The target is Ribonuclease Z from a Flavobacteriales bacterium, possibly a single domain of it.

Target sequence: MKIEHSENFVIVKKDTNQLENFIISLETKINNQLRDKNMIIDLLDFSELTSDLLKLFLKLIVICQKSNNSFVIVNNHINLNEVSDEMMVVPTIQEAKDIVEMEIIERELGM

Starting nanobody, numbered sequentially along the chain: DVQLQASGGGSVQAGGSLRLSCVASQNNIEFFVLGWYRQVPGSQRERVALIYKDRTLYAGSVEGRFTISRDNAKNSIYLQMNNLKPEDSAVYYCRASNNREYWGQGTQVTVSS

Computed backbone of the complex, before any changes:
Amino acid sequence: MKIEHSENFVIVKKDTNQLENFIISLETKINNQLRDKNMIIDLLDFSELTSDLLKLFLKLIVICQKSNNSFVIVNNHINLNEVSDEMMVVPTIQEAKDIVEMEIIERELGM
Amino acid sequence: DVQLQASGGGSVQAGGSLRLSCVASQNNIEFFVLGWYRQVPGSQRERVALIYKDRTLYAGSVEGRFTISRDNAKNSIYLQMNNLKPEDSAVYYCRASNNREYWGQGTQVTVSS
């Protein structure tokens, strides 16, 4: 996996690893090196993403929700009407950045 | 290709209101990430409001004053701007994104003190 650090978030890109191995590695990092970070998960290279495969991220979403952090998945192959409401899936990295930055503002204002 | 046509800009006194509209050339805009951005000459384009499914998000500078909405039947996105301030003066652009991003041509908003 490739990790890009920014001031307000980290972008974690899935490489050629299988999705299950990526999830295991990501969970380890979220519990250690990436604790309390707002997360953008770059799945743009994963054309086979389905709503069932998205369920593998639910545990990680809950971890980030408990620490009041954003968790945004980026993929442009899945049909967004198939994504459950508790998941934030957007088609581009720029939308993910915009959402995270606006969510930080919303949390800071208590609204 | 999706074409976006922005309108509703104009001149208004501080404390006034304007409603911006953006019409999309395609239906099914409920499956897009939709938003309004603004730009003052010489500055970068600034995010103002986003709507994604039924979630809306706002820049801190407009929170409580601006409301983004979507009308799927009219293929339209709106920005209701209330209690306008001179610092809200800018060209406002609507944006729609799915696999690609699309921008409207912009509409000028000028708020006089």

Every structure and binding outcome here comes from computation, and none has been measured.

## Round 1: V33F/T56K/N99S

Is the V33F/T56K/N99S variant expected to retain less affinity than the starting design, our first reference?

Prediction: Yes, it retains less.

In the reference, the binder's Val33 (CDR1) packs on target Glu95. Its Thr56 (CDR2) grazes target Glu106, and its Asn99 (CDR3) grazes target Asn76 and Pro91. The variant has no reliable pose, and no single edit can be blamed. All three are dropped.

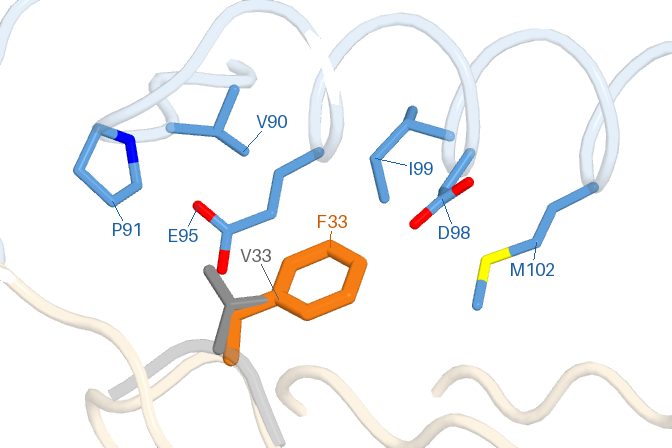
V33F, with the old side chain in gray, the new one in orange and target residues including Val90, Glu95 and Ile99 in blue. Dashes in these pictures mark polar contacts in a single prediction; only those that persist from model to model count as bonds in the text.

## Round 2: K53Y

Relative to the reference, is K53Y modelled as a tighter or a looser binder?

Prediction: Looser.

The binder's Lys53, in CDR2, hydrogen bonds to the backbone of Val83 in a target loop. With tyrosine, no trustworthy pose emerges. A flexible, positive side chain probably suits this loop, which carries Asp85, better than a stiff ring does. Lysine stays.

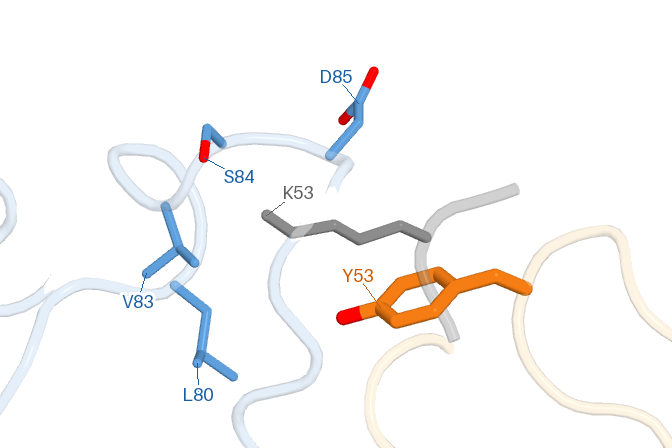
K53Y beside target Leu80, Val83, Ser84 and Asp85.

## Round 3: L50F

Would the nanobody be expected to bind better or worse after L50F?

Prediction: Better.

The binder's Leu50, in CDR2, rests on Asp98 and Met102 of the target's long helix. Phenylalanine keeps both and reaches target Ile99, while binder Arg47 gains packing on target Glu101. The broader ring likely covers this partly hydrophobic face more fully. L50F joins the reference.

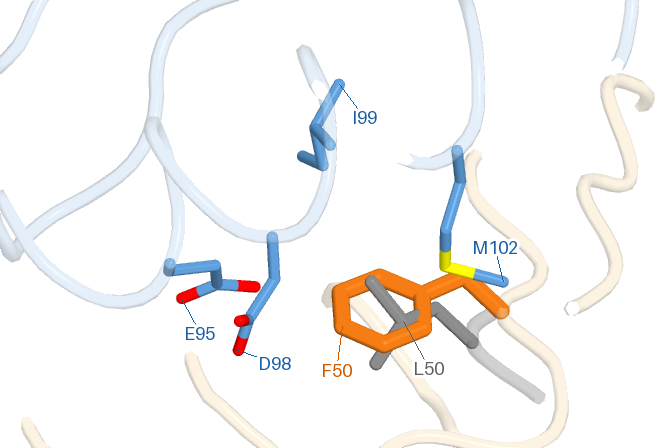
L50F with target Asp98, Ile99 and Met102.

## Round 4: L57Y

Is L57Y a predicted gain-of-affinity edit?

Prediction: No, it sharply reduces affinity.

The binder's Leu57, also in CDR2, lies against target Met102 and Glu103, further along that helix. The tyrosine variant cannot be placed with confidence, perhaps because the space is too tight for a ring. Leucine is kept.

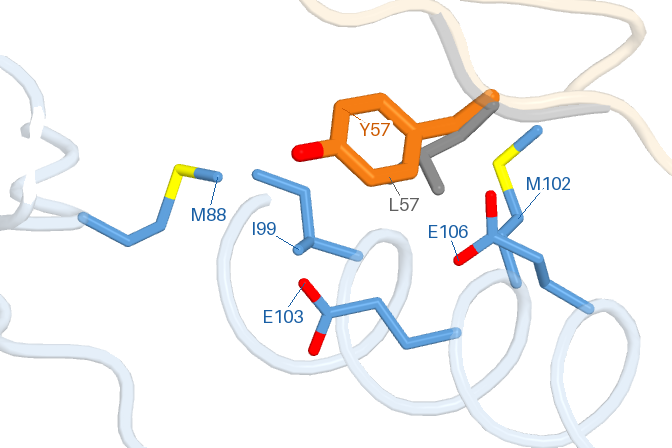
L57Y laid onto the earlier design's pose, near target Met102, Glu103 and Glu106.

## Round 5: R55Y

Does R55Y do anything to computed binding?

Prediction: Yes, it weakens it.

The binder's Arg55, in CDR2, forms salt bridges with target Glu103 and Glu106. Tyrosine packs on both, reaches target Met88 and Ile99, and hydrogen bonds to Glu103, but it has no charge to offer. The pose also shifts, costing binder Tyr37 its hydrogen bond to target Asp98. The added packing apparently cannot make up for these losses, so arginine remains.

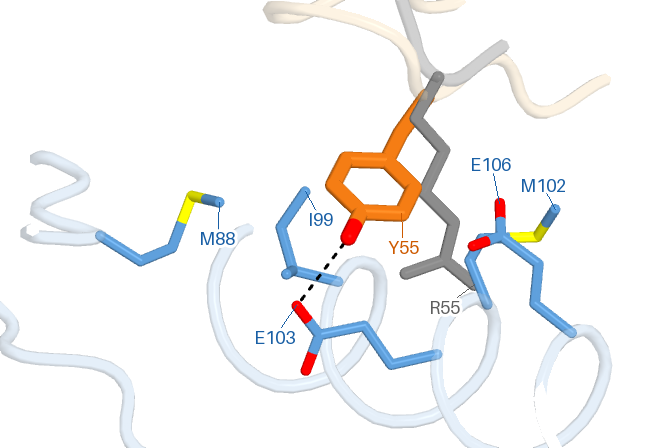
R55Y near target Met88, Ile99, Glu103 and Glu106, with the old binder laid onto the new pose.

## Round 6: R95H

Does the R95H variant hold less predicted affinity than the reference?

Prediction: No, it holds more.

The binder's Arg95, in CDR3, makes a salt bridge with target Glu95, whereas histidine only brushes it. Binder Val33 also stops packing on that glutamate, and binder Glu101 now sits near it, negative against negative. These contacts don't explain the gain. R95H is carried forward.

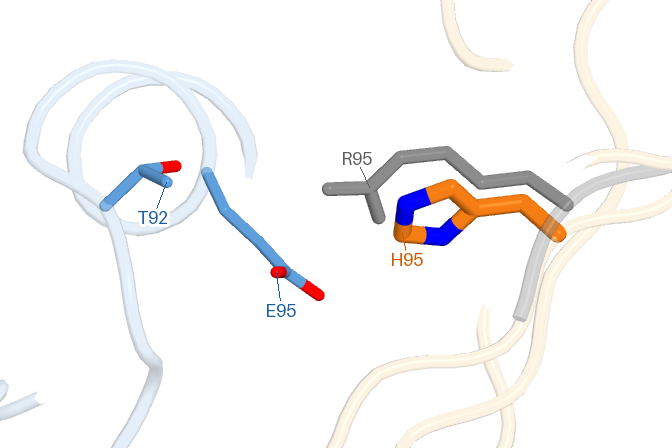
R95H with target Thr92 and Glu95.

## Round 7: V33A

In the model, does V33A bind more tightly or more loosely than the reference?

Prediction: Much more loosely.

The binder's Val33 now makes only glancing contact with target Leu80, Val89, Val90 and Glu95. Yet trimming it to alanine leaves no dependable pose. Its bulk may help fill this largely hydrophobic spot or support the neighboring binder side chains. Valine stays.

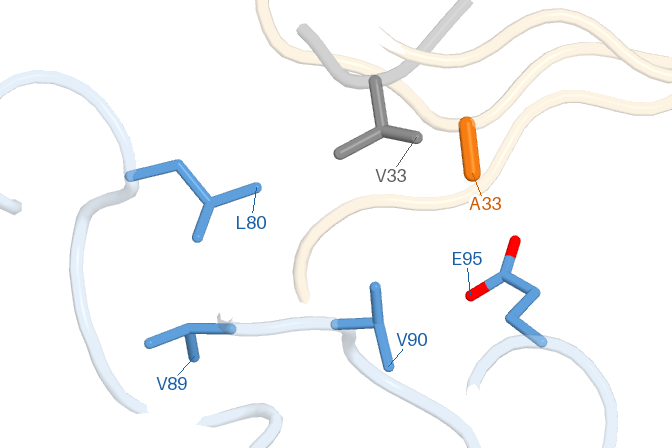
V33A facing target Leu80, Val89, Val90 and Glu95.

## Round 8: L57R

Should we expect better or worse binding after L57R?

Prediction: Far worse.

The binder's Leu57 packs on target Met102, Glu103 and Glu106. Arginine could in principle pair with those glutamates, but the variant finds no convincing pose. Together with the tyrosine result, this suggests that a compact hydrophobic fit matters more here than polar partners. The edit is discarded.

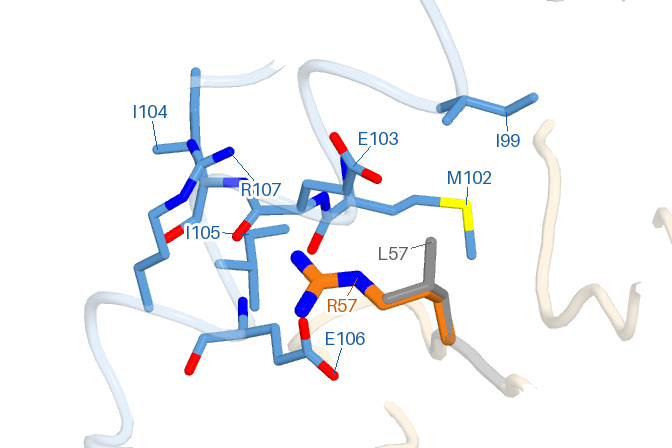
L57R laid onto the earlier design's pose, near target Met102, Glu103 and Glu106.

## Round 9: S97A

Does S97A bring a gain in computed affinity?

Prediction: No, affinity falls.

The binder's Ser97, in CDR3, packs on target Pro91 and hydrogen bonds to target Glu95. Alanine keeps the packing but has no hydroxyl for the bond, which likely accounts for the drop. Elsewhere, binder Asn98 gains a hydrogen bond to target Asn79, while binder Tyr37 loses its bond to target Asp98. Serine is retained.

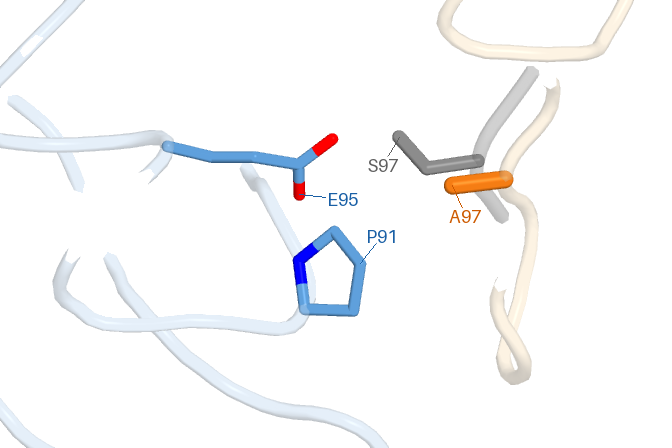
S97A with target Pro91 and Glu95.

## Round 10: E101N

Does E101N make any difference to modelled binding?

Prediction: Yes, it weakens it greatly.

The binder's Glu101, in CDR3, packs on target Thr92 and lies close to the like-charged target Glu95. Asparagine should relieve that repulsion, yet the variant has no reliable pose. The contacts leave this unexplained, and the glutamate stays.

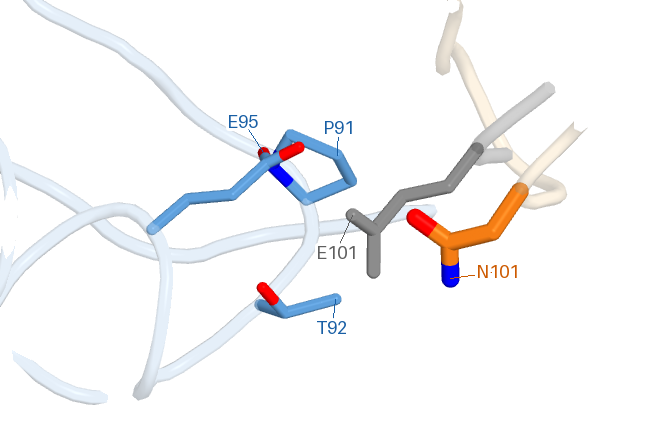
E101N near target Pro91, Thr92 and Glu95.

## Round 11: L57I

Is the L57I variant expected to keep less affinity than the reference?

Prediction: Yes, it keeps less.

Isoleucine preserves the binder's packing on target Met102 and Glu103 but loses Glu106. It matches leucine in size and branches nearer the backbone, so shape seems to count as well as hydrophobicity. The penalty is milder than for tyrosine or arginine, but Leu57 remains.

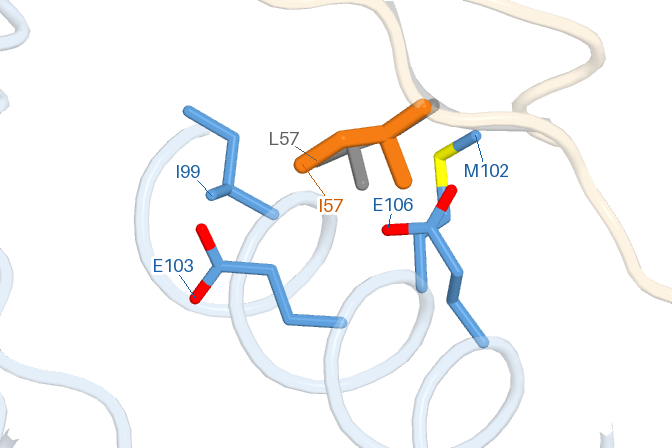
L57I against target Met102, Glu103 and Glu106.

## Round 12: F31P/V33I/S97N

Is F31P/V33I/S97N modelled as tighter or looser than the reference?

Prediction: Far looser.

In the reference, binder Phe31 (CDR1) packs on target Asn81, binder Val33 skims the patch around target Val90, and binder Ser97 bonds to target Glu95. The variant yields no credible pose. Proline may distort CDR1, and asparagine may not fit where serine does, but these effects can't be separated. None of the edits is kept.

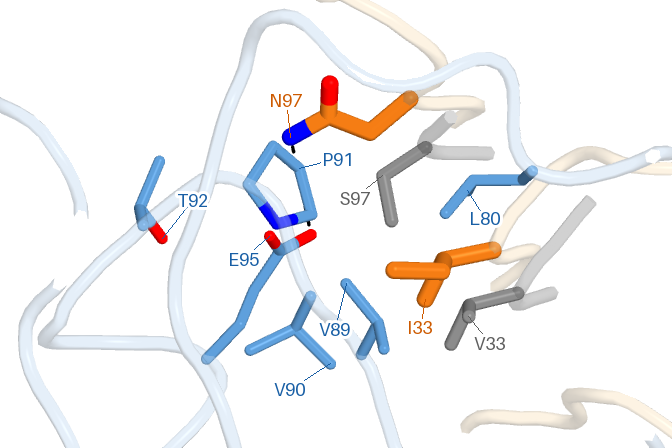
V33I/S97N near target Leu80, Val90, Pro91 and Glu95.

## Round 13: L34V

Would L34V make the computed binding better or worse?

Prediction: Better.

Neither leucine nor valine at this CDR1 position makes steady contact with the target. The change appears at binder Tyr52, which gains packing on target Met87 and hydrogen bonds to the backbones of target Met87 and Val89. Position 34 usually points into a nanobody's core, so valine may work indirectly by adjusting how CDR2 sits. L34V enters the reference.

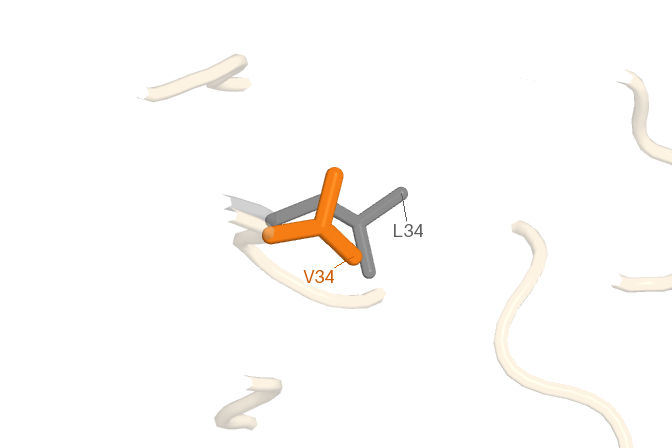
L34V, with no target residue close enough to be drawn.

## Round 14: V33L

Is V33L expected to raise affinity?

Prediction: No, affinity is about unchanged.

Like valine, leucine sits lightly against target Leu80, Val90 and Glu95, and it also grazes target Ile99. Binder His95 and Glu101 gain packing on target Glu95. However, binder Lys53 loses a salt bridge with target Asp85, and binder Tyr52 trades target Met87 for Leu80. Gains and losses seem to cancel, and the reference keeps valine.

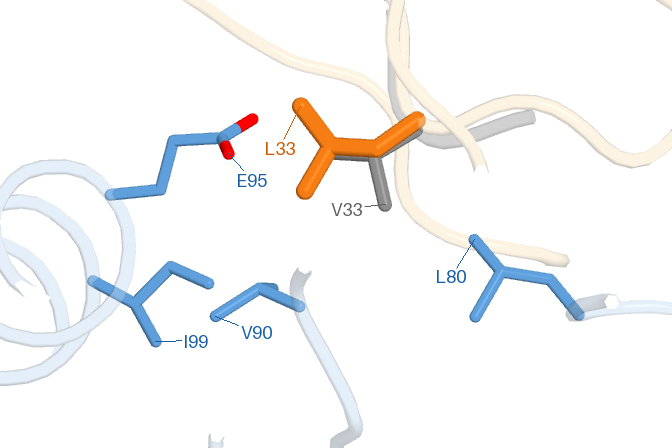
V33L with target Leu80, Val90, Glu95 and Ile99.

## Round 15: E101Y

Does E101Y affect predicted binding at all?

Prediction: Yes, it weakens it substantially.

Tyrosine removes the binder's negative charge near target Glu95 and packs on that residue, giving up target Thr92. Binder Tyr52 also loses target Met87, although binder Val33 and Tyr37 gain packing on the helix. The lost contacts may matter, but they don't clearly explain so large a drop. Glutamate is kept.

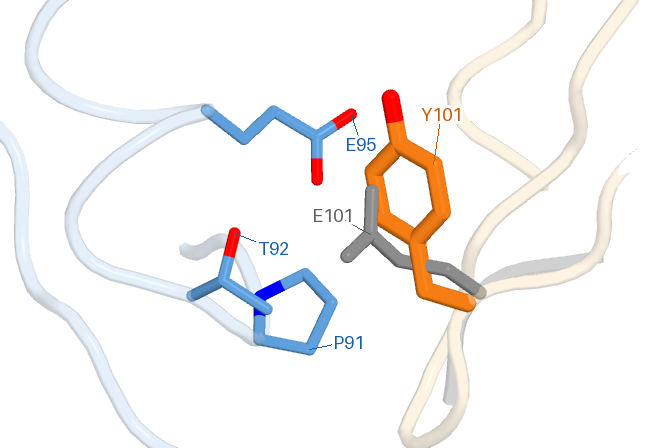
E101Y near target Pro91, Thr92 and Glu95.

## Round 16: E30N/V33L/R100E

Does E30N/V33L/R100E leave the binder with less computed affinity than the reference?

Prediction: No, it has more.

In CDR1, binder Glu30 has no steady contact, whereas Asn30 hydrogen bonds to target Asn81. Binder Leu33 packs on target Glu95 and Ile99, where valine made only light contacts. In CDR3, binder position 100 merely brushes target Pro91 with either residue.

Binder Phe32 takes over from Phe31 on target Asn81 and also meets Leu80, while binder Phe50 loses target Ile99 and Tyr52 loses target Met87. CDR1 may be better seated, but V33L alone was neutral and the other edits are untested singly, so the credit belongs to the set. All three are carried forward.

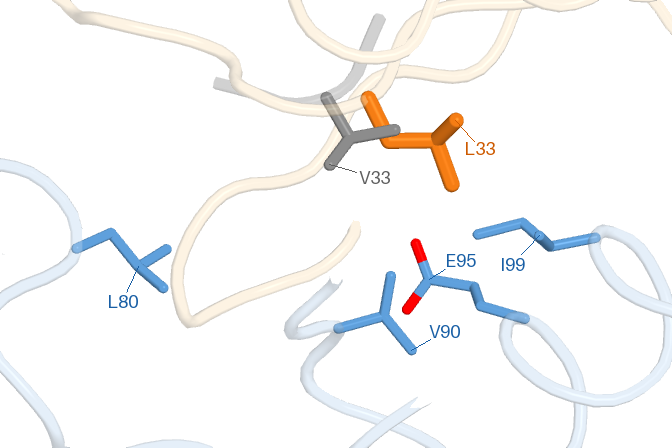
V33L among target Leu80, Val90, Glu95 and Ile99.

## Round 17: L33K/Y58K/E101N

Against the reference, is L33K/Y58K/E101N a tighter or a looser binder in the model?

Prediction: Much looser.

In the reference, binder Leu33 packs on target Glu95 and Ile99, binder Tyr58 (CDR2) grazes target Met102 and Ile105, and binder Glu101 packs on target Thr92 and Glu95. Adding positive charge seems reasonable for this acidic target, but no confident pose results. E101N was damaging alone in an earlier design, so the lysines can't be judged separately. The reference stands.

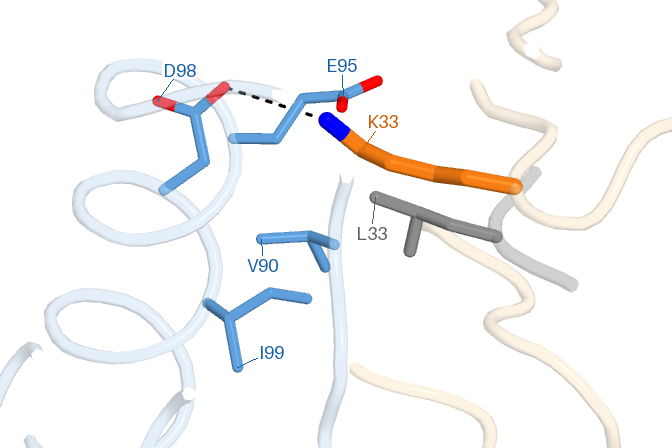
L33K near target Val90, Glu95, Asp98 and Ile99.

## Round 18: E101Y

Would the current reference be expected to bind better or worse after E101Y?

Prediction: Neither, it should be similar.

This time the binder's tyrosine keeps target Thr92 and gives up target Glu95, the reverse of round 15. Holding on to Thr92 may be why it is tolerated; in any case, the edit's effect depends on the surrounding sequence. Removing the like charge again brings no gain, and glutamate stays.

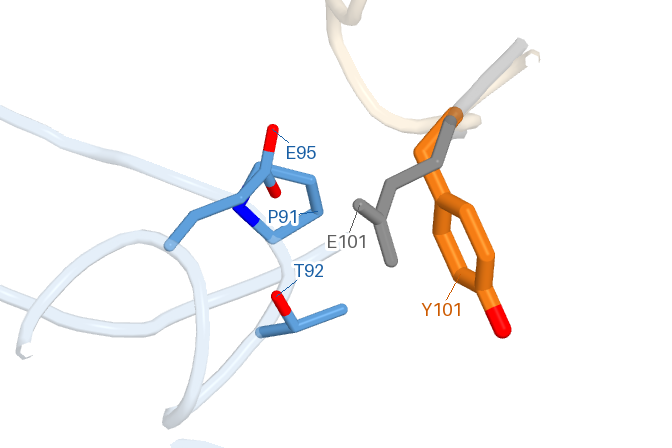
E101Y beside target Pro91, Thr92 and Glu95.

## Round 19: Y52W

Is Y52W a gain-of-affinity edit in the model?

Prediction: No, it reduces affinity steeply.

The binder's Tyr52, in CDR2, packs on Met88 and hydrogen bonds to the backbone of Val89, both in a target strand. Tryptophan keeps these and adds target Asp85 and Met87. Further away, though, binder Leu57 loses target Glu106 and binder Asn99 loses target His77. The bigger ring may nudge the interface out of alignment, so tyrosine is retained.

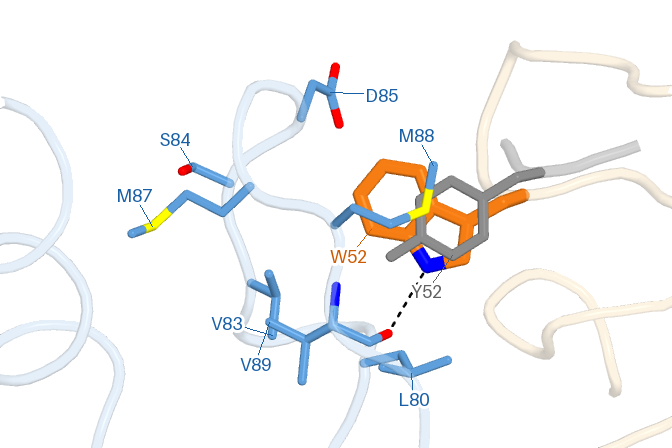
Y52W with target Asp85, Met87, Met88 and Val89.

## What this target wants

The best design comes from round 16 and carries E30N/V33L/L34V/L50F/R95H/R100E. Its interface is modelled with confidence, and it is predicted to bind far better than the starting nanobody.

Final sequence: DVQLQASGGGSVQAGGSLRLSCVASQNNINFFLVGWYRQVPGSQRERVAFIYKDRTLYAGSVEGRFTISRDNAKNSIYLQMNNLKPEDSAVYYCHASNNEEYWGQGTQVTVSS

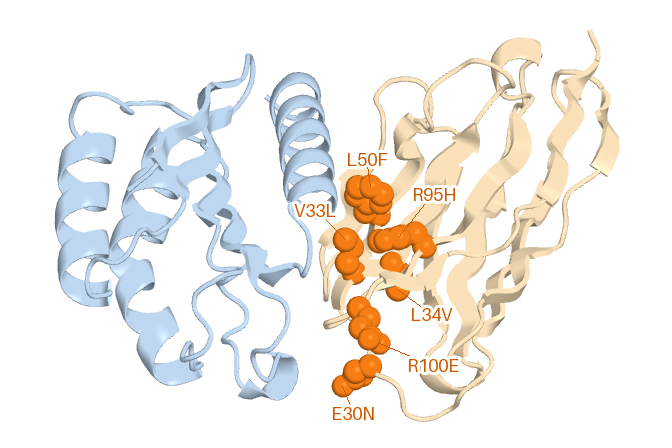
The final complex, with the target in pale blue, the binder in pale orange and the side chains that differ from the start as orange spheres.

Along the target's acidic helix, the predictions favor hydrophobic packing flanked by polar partners. Binder Phe50 and Leu57 cover target Met102, and binder Leu33 meets target Ile99. Binder Arg55 pairs with target Glu103 and Glu106, while framework Tyr37 and Arg47, never edited, hold target Asp98. At target Glu95, the favored partners are the binder's hydrogen-bonding Ser97 and histidine rather than arginine at 95.

On the neighboring strand and loops, the predictions favor binder Tyr52 against target Met88 and Val89, and binder Lys53 beside target Asp85. Binder Asn30 and Phe32 engage target Asn81, and binder Asn99 reaches the loop around target His77, though none of these is tested alone. Behind the interface, valine is preferred to leucine at binder position 34.

The predictions argue against shrinking binder position 33 to alanine, replacing Leu57 even with isoleucine, enlarging Tyr52, swapping Lys53 or Arg55 for tyrosine, and removing the Ser97 hydroxyl. They also favor leaving binder Glu101 in place, since no replacement helps despite the nearby like charge.